# Side-chain swaps in a nanobody against ribosomal protein uL30

A helical surface that mixes aromatic, aliphatic and charged side chains poses a chemical problem: a binder must cover the nonpolar groups without stranding the polar ones away from water. The site examined here is such a surface, on the large ribosomal subunit protein uL30 of Sulfurisphaera tokodaii, and the binder is a nanobody (VHH). All structures and effects on binding described here come from computation, not from experiment.

Target sequence: MTRLLGIIRIRGYAGTPWYIQDTLKMLRLPRRFNAMVYEDSSSIRGMLKIAEPYITWGELNEEGLKLLLTRLHTKIGNLKITDDILKSQLKIESYNLFVKKIMDGEIKLHKLDDYFKLPIRLHPPSGGFKGKINRPFSVKGEFGYRGEKINELIKRMV

Starting nanobody: QVQLQESGGGLVQPGGSLRLSCAASGFTFTTFYESWVRQAPGEGREWVSAINVTYGTLYYADSVKGRFTIARDNVKNTLYLLMDSLKSDDTAVYYCARIVIDEVRGRAFIIWGQGTQVTVSS

Computed backbone of the complex, before any changes:
């Protein structure tokens, strides 16, 4: 079973060290409130550690993925995902099957940038951040690993 | 004991060439970037070139593009900087650096070498 990570950039400022800027570029998070979905791997975890002060991440569940997908638009025409688009563009019968294939790792969302606009652009969280964005989540801040609570944050940002 | 040791610096005439080497020893950390940084007299450090170790992507500052080449020998664990068409304003101490993660502490940091002097003058 593939473990999916939802990754959100929460800080943007000038003066970011060059290697953190490069890592954020590799993660495709050039601007604040950009989000990406990647499968858990040693390579991804390394990049997360390097960019940690600027991002938050955790295990994406099906609800969280569906929420992110409400913000996903086609590259041409800027259209929301429909069954018709999935059938015509990707030969996928339905939205529910698309979600299942992503959750199972059969479809890698980050490889679909020929069809969809990536990264996903989120709104700032409703009600604002609950902790300081310059402190780790583990000590009542916002950055870094937050486990399945990433899904709660996504809900406030769509 | 983790160490980076630069070599290959020296005095060269304008238009000349040099190859810098950076040998690494004692490394137990995972390396994510290897880079060259230089410091001219009375100035701050200027980033020159880098390799993203994971993807092999090469990066160059605009001031050295087309003249310098960064390369790595994985067998020797050695980073190189091939410098061609040298100019007087390339005169500096050249440092290699690695951006690494300490897996025990889970944080990134930079390991610097001692530096090697490059002087370009007629």
């Amino acid at each position: 079973m593939t473990r999916l990570l939802g990754i959100i950039r929460i800080r943007g400022y000038a003066g970011t060290p060059w290697y953190i800027q490069d890592t954020l570029k590799m993660l495709r998070l050039p601007r604040r409130f950009n989000a990406m979905v990647y499968e858990d791997s040693s390579s991804i975890r390394g990049m997360l550690k390097i960019a940690e002060p600027y991002i938050t991440w955790g295990e994406l569940n099906e609800e969280g993925l569906k929420l992110l997908l409400t913000r996903l638009h086609t590259k041409i025409g800027n259209l929301k995902i429909t069954d018709d688009i999935l059938k015509s563009q990707l030969k996928i019968e339905s939205y529910n099957l698309f979600v299942k294939k992503i959750m199972d790792g059969e479809i890698k969302l980050h490889k679909l940038d020929d069809y969809f606009k990536l990264p996903i652009r989120l709104h700032p969280p409703s009600g604002g951040f609950k902790g300081k964005i310059n402190r780790p989540f583990s000590v009542k801040g916002e950055f870094g690993y937050r486990g399945e609570k990433i899904n709660e944050l996504i809900k406030r940002m769509v | 004991q983790v160490q980076l040791q630069e070599s290959g610096g020296g005095l060269v005439q304008p238009g000349g060439s040099l190859r810098l080497s950076c040998a690494a020893s004692g490394f137990t950390f995972t390396t994510f970037y290897e880079s060259w940084v230089r410091q001219a007299p009375g100035e701050g450090r200027e980033w020159v070139s880098a390799i993203n170790v994971t993807y092999g992507t090469l990066y160059y500052a605009d001031s050295v593009k087309g003249r310098f080449t960064i390369a790595r020998d994985n067998v020797k664990n050695t980073l190189y900087l091939l410098m061609d068409s040298l100019k007087s304003d390339d005169t500096a101490v050249y440092y290699c650096a690695r951006i690494v993660i300490d897996e025990v502490r889970g944080r990134a940091f930079i390991i610097w070498g001692q530096g090697t002097q490059v002087t370009v003058s007629s």

Residues are numbered sequentially along each chain, not by an antibody convention. Each round applies one or more swaps to the best design so far and is compared with that design.

## The CDR3 loop

Round 1 makes the swap I101R in CDR3. The starting nanobody cannot be placed reliably on the target, so Ile101 has no assignable contacts. The swap is computed to be unfavorable and is dropped. Placement remains uncertain with arginine, leaving no structural explanation for the loss.

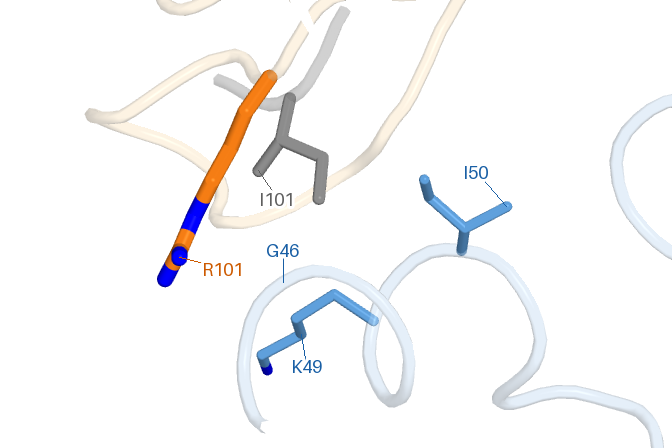
The I101R swap with target Gly46, Lys49 and Ile50; in close-ups the old side chain is gray, the new one orange and target residues blue. Dashes in these pictures mark polar contacts in a single prediction; the text follows the consensus of the predictions, so the two can differ.

Round 2 introduces G106D in the same loop, where the contacts of Gly106 are likewise undefined. Predicted binding is improved, and the swap is carried forward. The complex now has a well-defined arrangement, in which Asp106 lies against target Lys49 and forms a salt bridge with it. Charge pairing plausibly anchors the loop, and replacing glycine may also limit its flexibility.

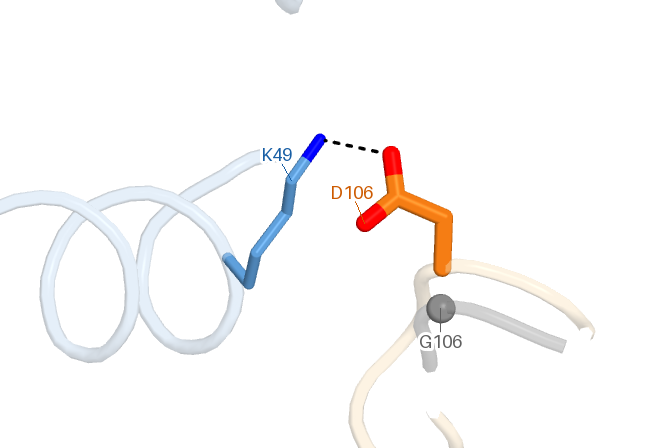
The G106D swap with target Lys49.

## CDR2 and CDR3 along the helices

Round 3 tests N52Y in CDR2, where Asn52 hydrogen bonds to target Asp22. The swap is predicted to be severely damaging, and asparagine stays. The variant has no dependable binding geometry. Tyrosine may be hard to accommodate in place of a small amide, but there are no reliable contacts to show why.

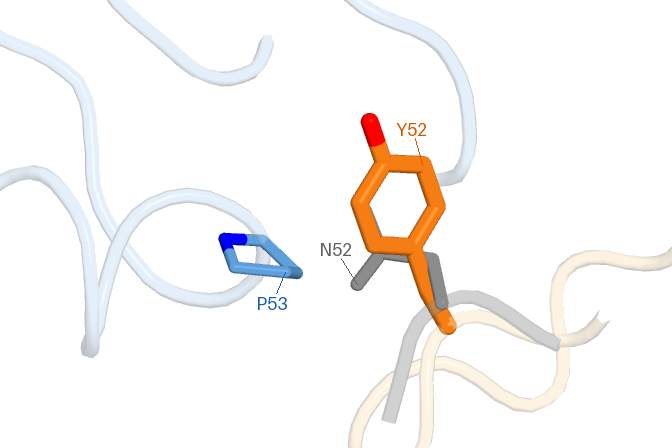
The N52Y swap with target Pro53, the previous binder superimposed on the new pose.

Round 4 combines I99V/D106N in CDR3. Ile99 rests against target Tyr19, while Asp106 pairs with target Lys49. Predicted binding is reduced, and neither swap is kept. Val99 still reaches Tyr19, and Asn106 stays against Lys49 with a hydrogen bond in place of the salt bridge, while binder Glu103 takes up an ion pair with that lysine. Either the smaller aliphatic group or the neutralized charge could be responsible.

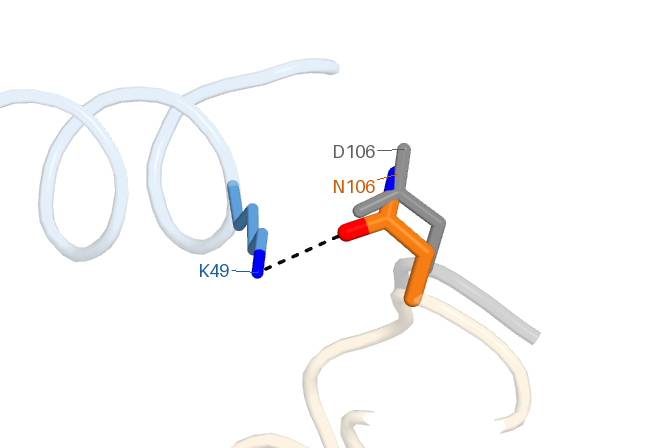
The D106N swap of round 4 with target Lys49.

Round 5 makes T54I in CDR2, where Thr54 only grazes target Ser43. The swap is computed to be slightly favorable and is retained. Ile54 is just as marginal a neighbor of Ser43, and binder Ile101 loses its contact with target Lys49, so the contacts do not explain the small gain.

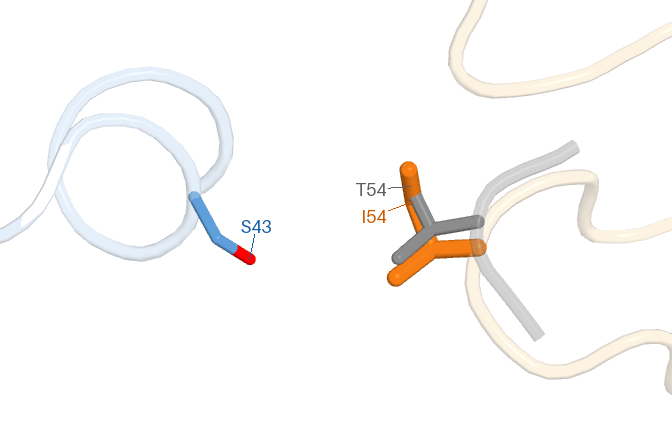
The T54I swap with target Ser43.

## CDR1, CDR2 and the helix bearing target Trp18

Round 6 introduces Y33I in CDR1. Tyr33 sits among target Trp18, Tyr19, Asp22 and Ile50, and hydrogen bonds to Asp22 and to both the side chain and backbone of target Thr23. Predicted binding is greatly reduced, and the swap is discarded. With isoleucine, the nanobody can no longer be positioned with confidence. A short, branched hydrocarbon probably replaces neither the broad ring nor the hydroxyl group of tyrosine.

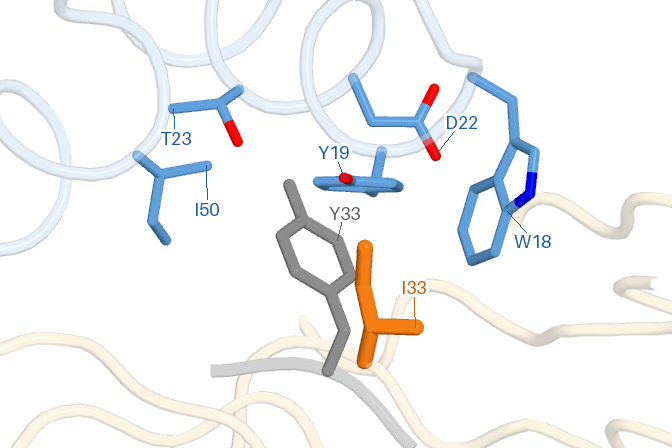
The Y33I swap with target Trp18, Tyr19, Asp22, Thr23 and Ile50.

Round 7 tests A50I in CDR2, where binder Ala50 touches target Trp18. The swap is predicted to be tolerated, with no advantage, so alanine remains. The isoleucine also meets Trp18, but its neighbors rearrange: binder Tyr33, Ser35 and Trp47 lose contact with that ring, while binder Tyr59 gains it. Binder Trp47 now meets target Tyr19, and binder Tyr55 reaches target Met47. The added bulk appears to redistribute packing without improving it.

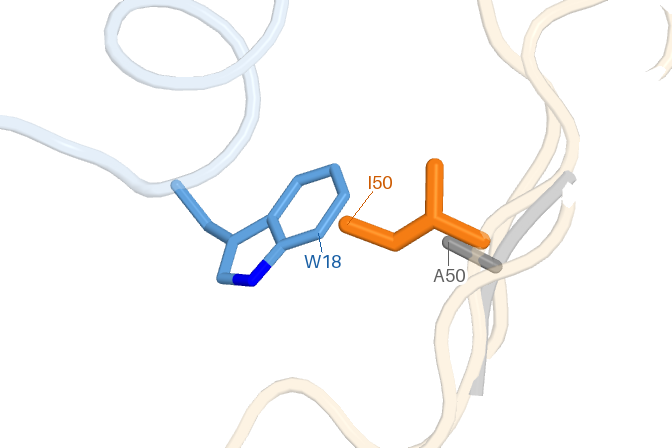
The A50I swap with target Trp18.

Round 8 makes E34M in CDR1, at a glutamate with no persistent target contact. The swap is predicted to be advantageous and joins the best design so far. Met34 does not engage the target either, so the benefit is presumably indirect. This position commonly points into the nanobody core, where methionine would be easier to bury than a carboxylate and might steady the neighboring Tyr33.

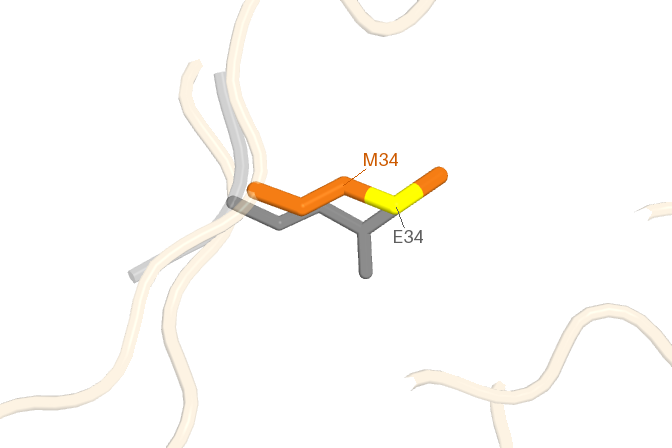
The E34M swap, with no target residue near enough to be drawn.

Round 9 places N52F at the CDR2 asparagine that hydrogen bonds to target Asp22. Predicted binding is essentially unchanged, and Asn52 is kept. Phe52 gives up the hydrogen bond and lies against target Met26 and Met47, while binder Ile54 settles against target Ser43 and Met47. Binder Tyr33 loses its contact with target Ile50 and its hydrogen bond to the backbone of target Tyr19. New nonpolar packing seems to offset these losses. Ring size alone therefore cannot explain round 3, where the tyrosine hydroxyl or the different surrounding sequence may have mattered.

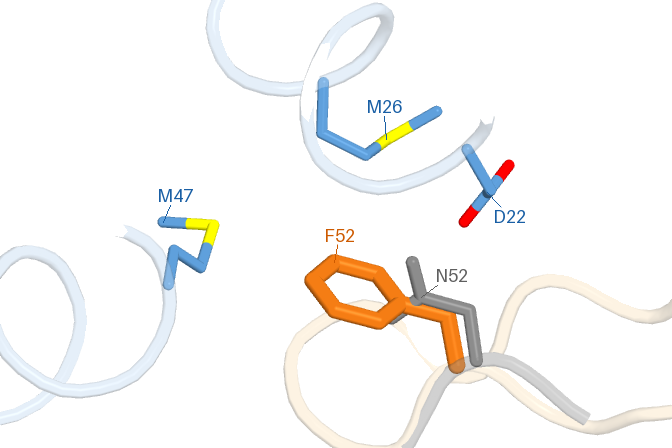
The N52F swap with target Asp22, Met26 and Met47.

Round 10 combines Y33N/A108I. Tyr33 contacts target Trp18, Tyr19, Asp22 and Ile50, with hydrogen bonds to target Asp22, Thr23 and the backbone of Tyr19 and Thr23; Ala108 in CDR3 touches target Ile50. The pair is computed to be strongly unfavorable and is rejected. No trustworthy arrangement of the complex remains. Loss of the tyrosine is a likely cause given round 6, although crowding by Ile108 cannot be excluded.

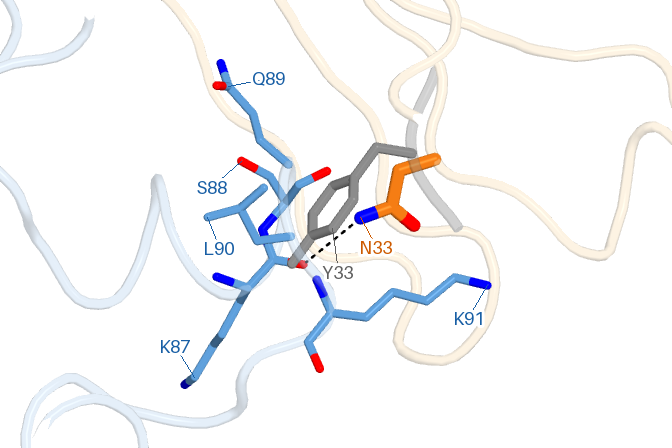
The Y33N swap with target Lys87, Ser88, Gln89, Leu90 and Lys91, the previous binder superimposed on the new pose.

## The loops around target Gly46 and Lys49

Round 11 tests F32M/D106Q. Phe32 in CDR1 covers target Gly46 and Ile50, and Asp106 holds its salt bridge to target Lys49. Together the swaps are predicted to be damaging, and both are dropped. Met32 retains the ring's partners and adds target Met47, whereas Gln106 offers Lys49 only a hydrogen bond. Among other adjustments, binder Ile101 shifts from Gly46 to Lys49, and binder Tyr33 loses its bond to the backbone of target Tyr19. The missing charge, the missing ring or both may underlie the loss.

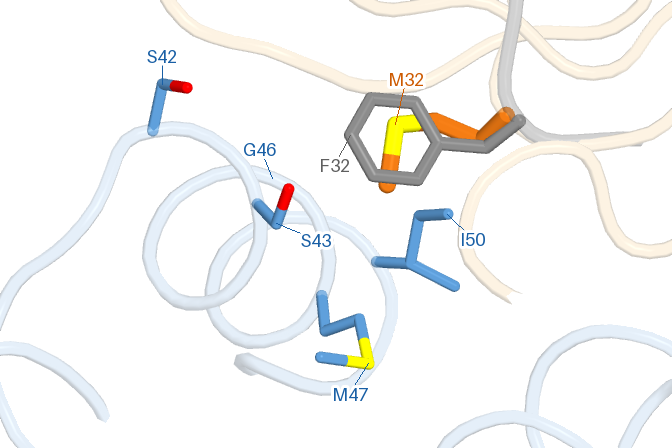
The F32M swap with target Ser42, Ser43, Gly46, Met47 and Ile50.

Round 12 makes D106N alone, replacing the aspartate paired with target Lys49 by an amide of similar size. Predicted binding is reduced, so Asp106 stays. Asn106 lies against the lysine and hydrogen bonds to it. Binder Ile54 and Tyr55 gain contacts with target Ser43 and Met47, respectively, but binder Tyr33 loses target Ile50 and its bond to the backbone of target Tyr19. In this setting, a neutral hydrogen bond appears to be an incomplete substitute for the salt bridge.

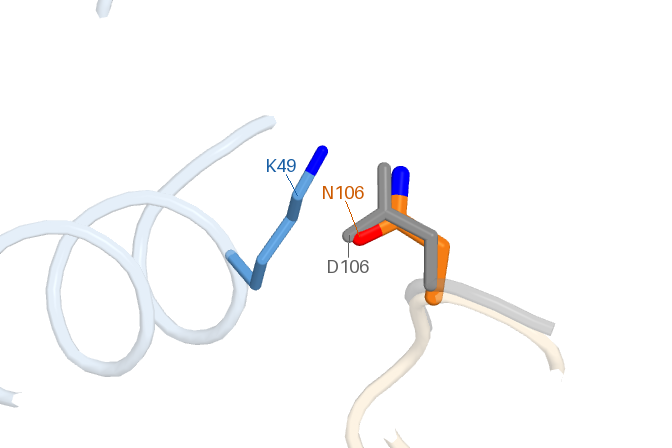
The D106N swap of round 12 with target Lys49.

Round 13 introduces F32L/D106G, changing the ring over target Gly46 and Ile50 along with the carboxylate at target Lys49. The combination is computed to be highly unfavorable and is set aside. Like the starting nanobody, which also has Gly106, the variant lacks a reliable placement. That parallel suggests a role for the glycine, but its effect cannot be separated from that of Leu32.

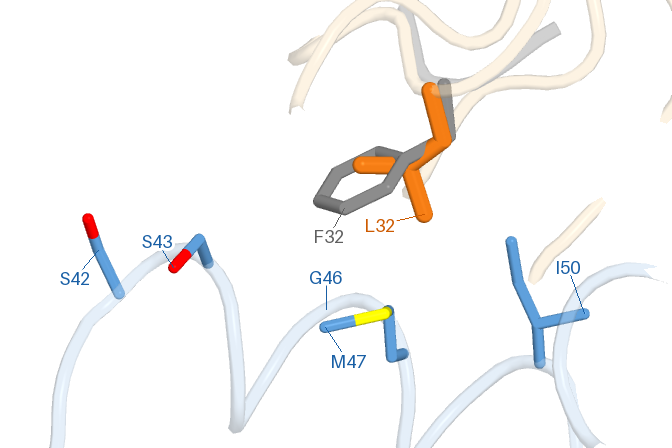
The F32L swap with target Ser42, Ser43, Gly46, Met47 and Ile50.

Round 14 combines Y55N/I101V. Tyr55 in CDR2 leans on target Met26, and Ile101 in CDR3 on target Gly46. Predicted binding is improved, and both swaps are carried forward. Asn55 scarcely reaches Met26, but binder Asn52 and Ile54 now close against it. Val101 contacts both Gly46 and target Ile50, binder Ala108 gains target Lys49, and binder Tyr33 loses Ile50. Smaller side chains may let the loops fit the helices more closely, though neither swap can be credited individually.

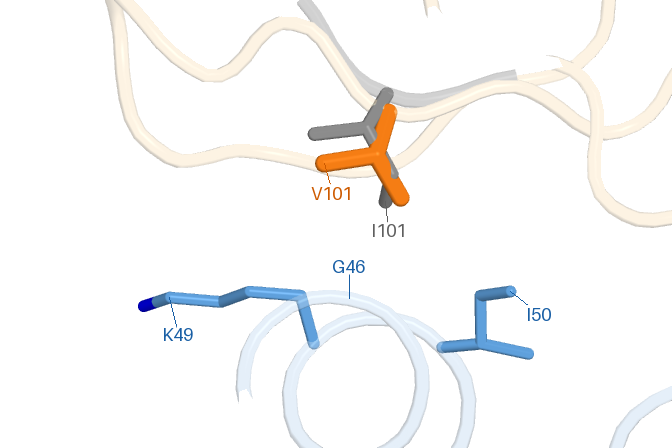
The I101V swap with target Gly46, Lys49 and Ile50.

Round 15 tests F32R, at a phenylalanine that now spans target Gly46, Met47 and Ile50. The swap is predicted to be severely damaging and is not adopted. Arg32 still lies along Gly46 and Ile50 and hydrogen bonds to the backbone of target Ser43, but it does not contact Met47, and binder Asn52 loses target Met26. The new hydrogen bond probably cannot repay the cost of placing a charge on this largely nonpolar patch.

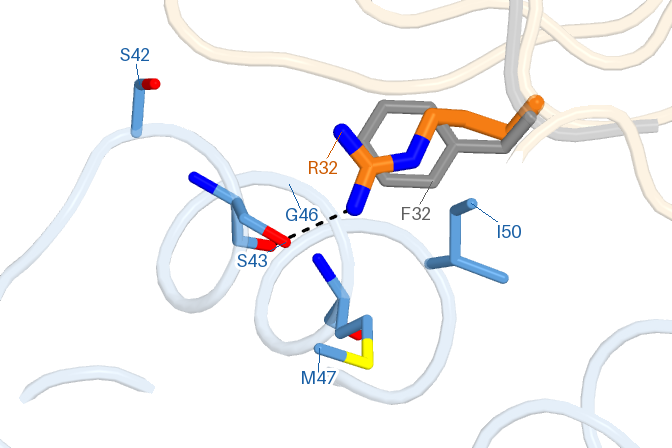
The F32R swap with target Ser42, Ser43, Gly46, Met47 and Ile50.

Round 16 applies D106N to the design carrying Asn55 and Val101, in which Asp106 still forms its salt bridge with target Lys49. Predicted binding is about the same, and aspartate is retained. Asn106 rests against Lys49 and makes a backbone-mediated hydrogen bond with it. The contrast with round 12 suggests that the repacked interface depends less on this charge.

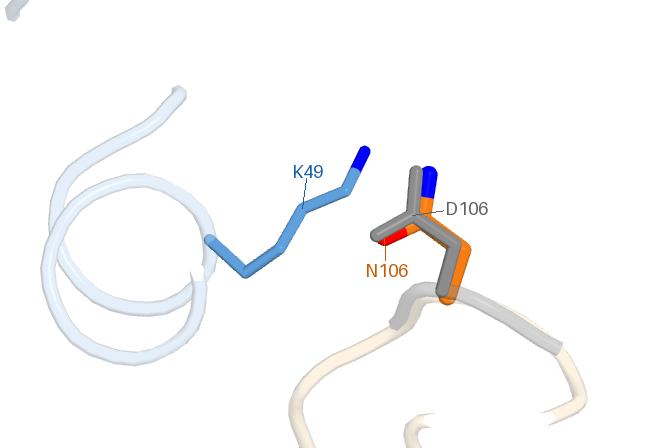
The D106N swap of round 16 with target Lys49.

## The whole interface

The best design overall is that of round 14, which differs from the start by E34M/T54I/Y55N/I101V/G106D. Its predicted binding is greatly improved over the starting nanobody, and its interface is modelled with confidence.

Best design: QVQLQESGGGLVQPGGSLRLSCAASGFTFTTFYMSWVRQAPGEGREWVSAINVINGTLYYADSVKGRFTIARDNVKNTLYLLMDSLKSDDTAVYYCARIVVDEVRDRAFIIWGQGTQVTVSS

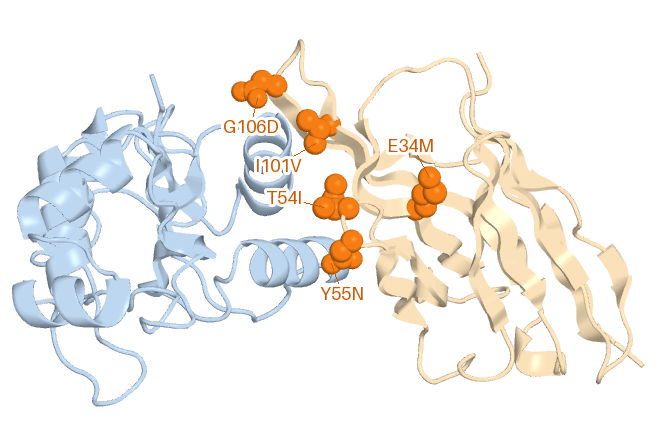
The whole final complex, with the target pale blue, the binder pale orange and side chains that differ from the start shown as orange spheres.

The predictions favor a binder built around aromatic side chains in CDR1. Tyr33 combines packing against target Trp18 and Tyr19 with hydrogen bonds to target Asp22 and Thr23, while Phe32 covers target Gly46, Met47 and Ile50. Binder Ser35, Trp47 and Ala50 help enclose Trp18, and binder Ile99, Val101, Ala108 and Ile110 extend aliphatic cover across the two helices. Target Asp22 receives further hydrogen bonds from binder Asn52 and Tyr59.

Opposite target Lys49, aspartate at binder position 106 is the most consistently favored choice, with asparagine matching it only alongside Asn55 and Val101. The predictions also favor that smaller pair together, methionine at position 34 and, slightly, isoleucine at 54. Isoleucine at binder position 50 and phenylalanine at 52 bring no net gain. The changes to avoid are replacement of Tyr33, arginine at 32, tyrosine at 52, glycine at 106 and, on less certain structural evidence, arginine at 101.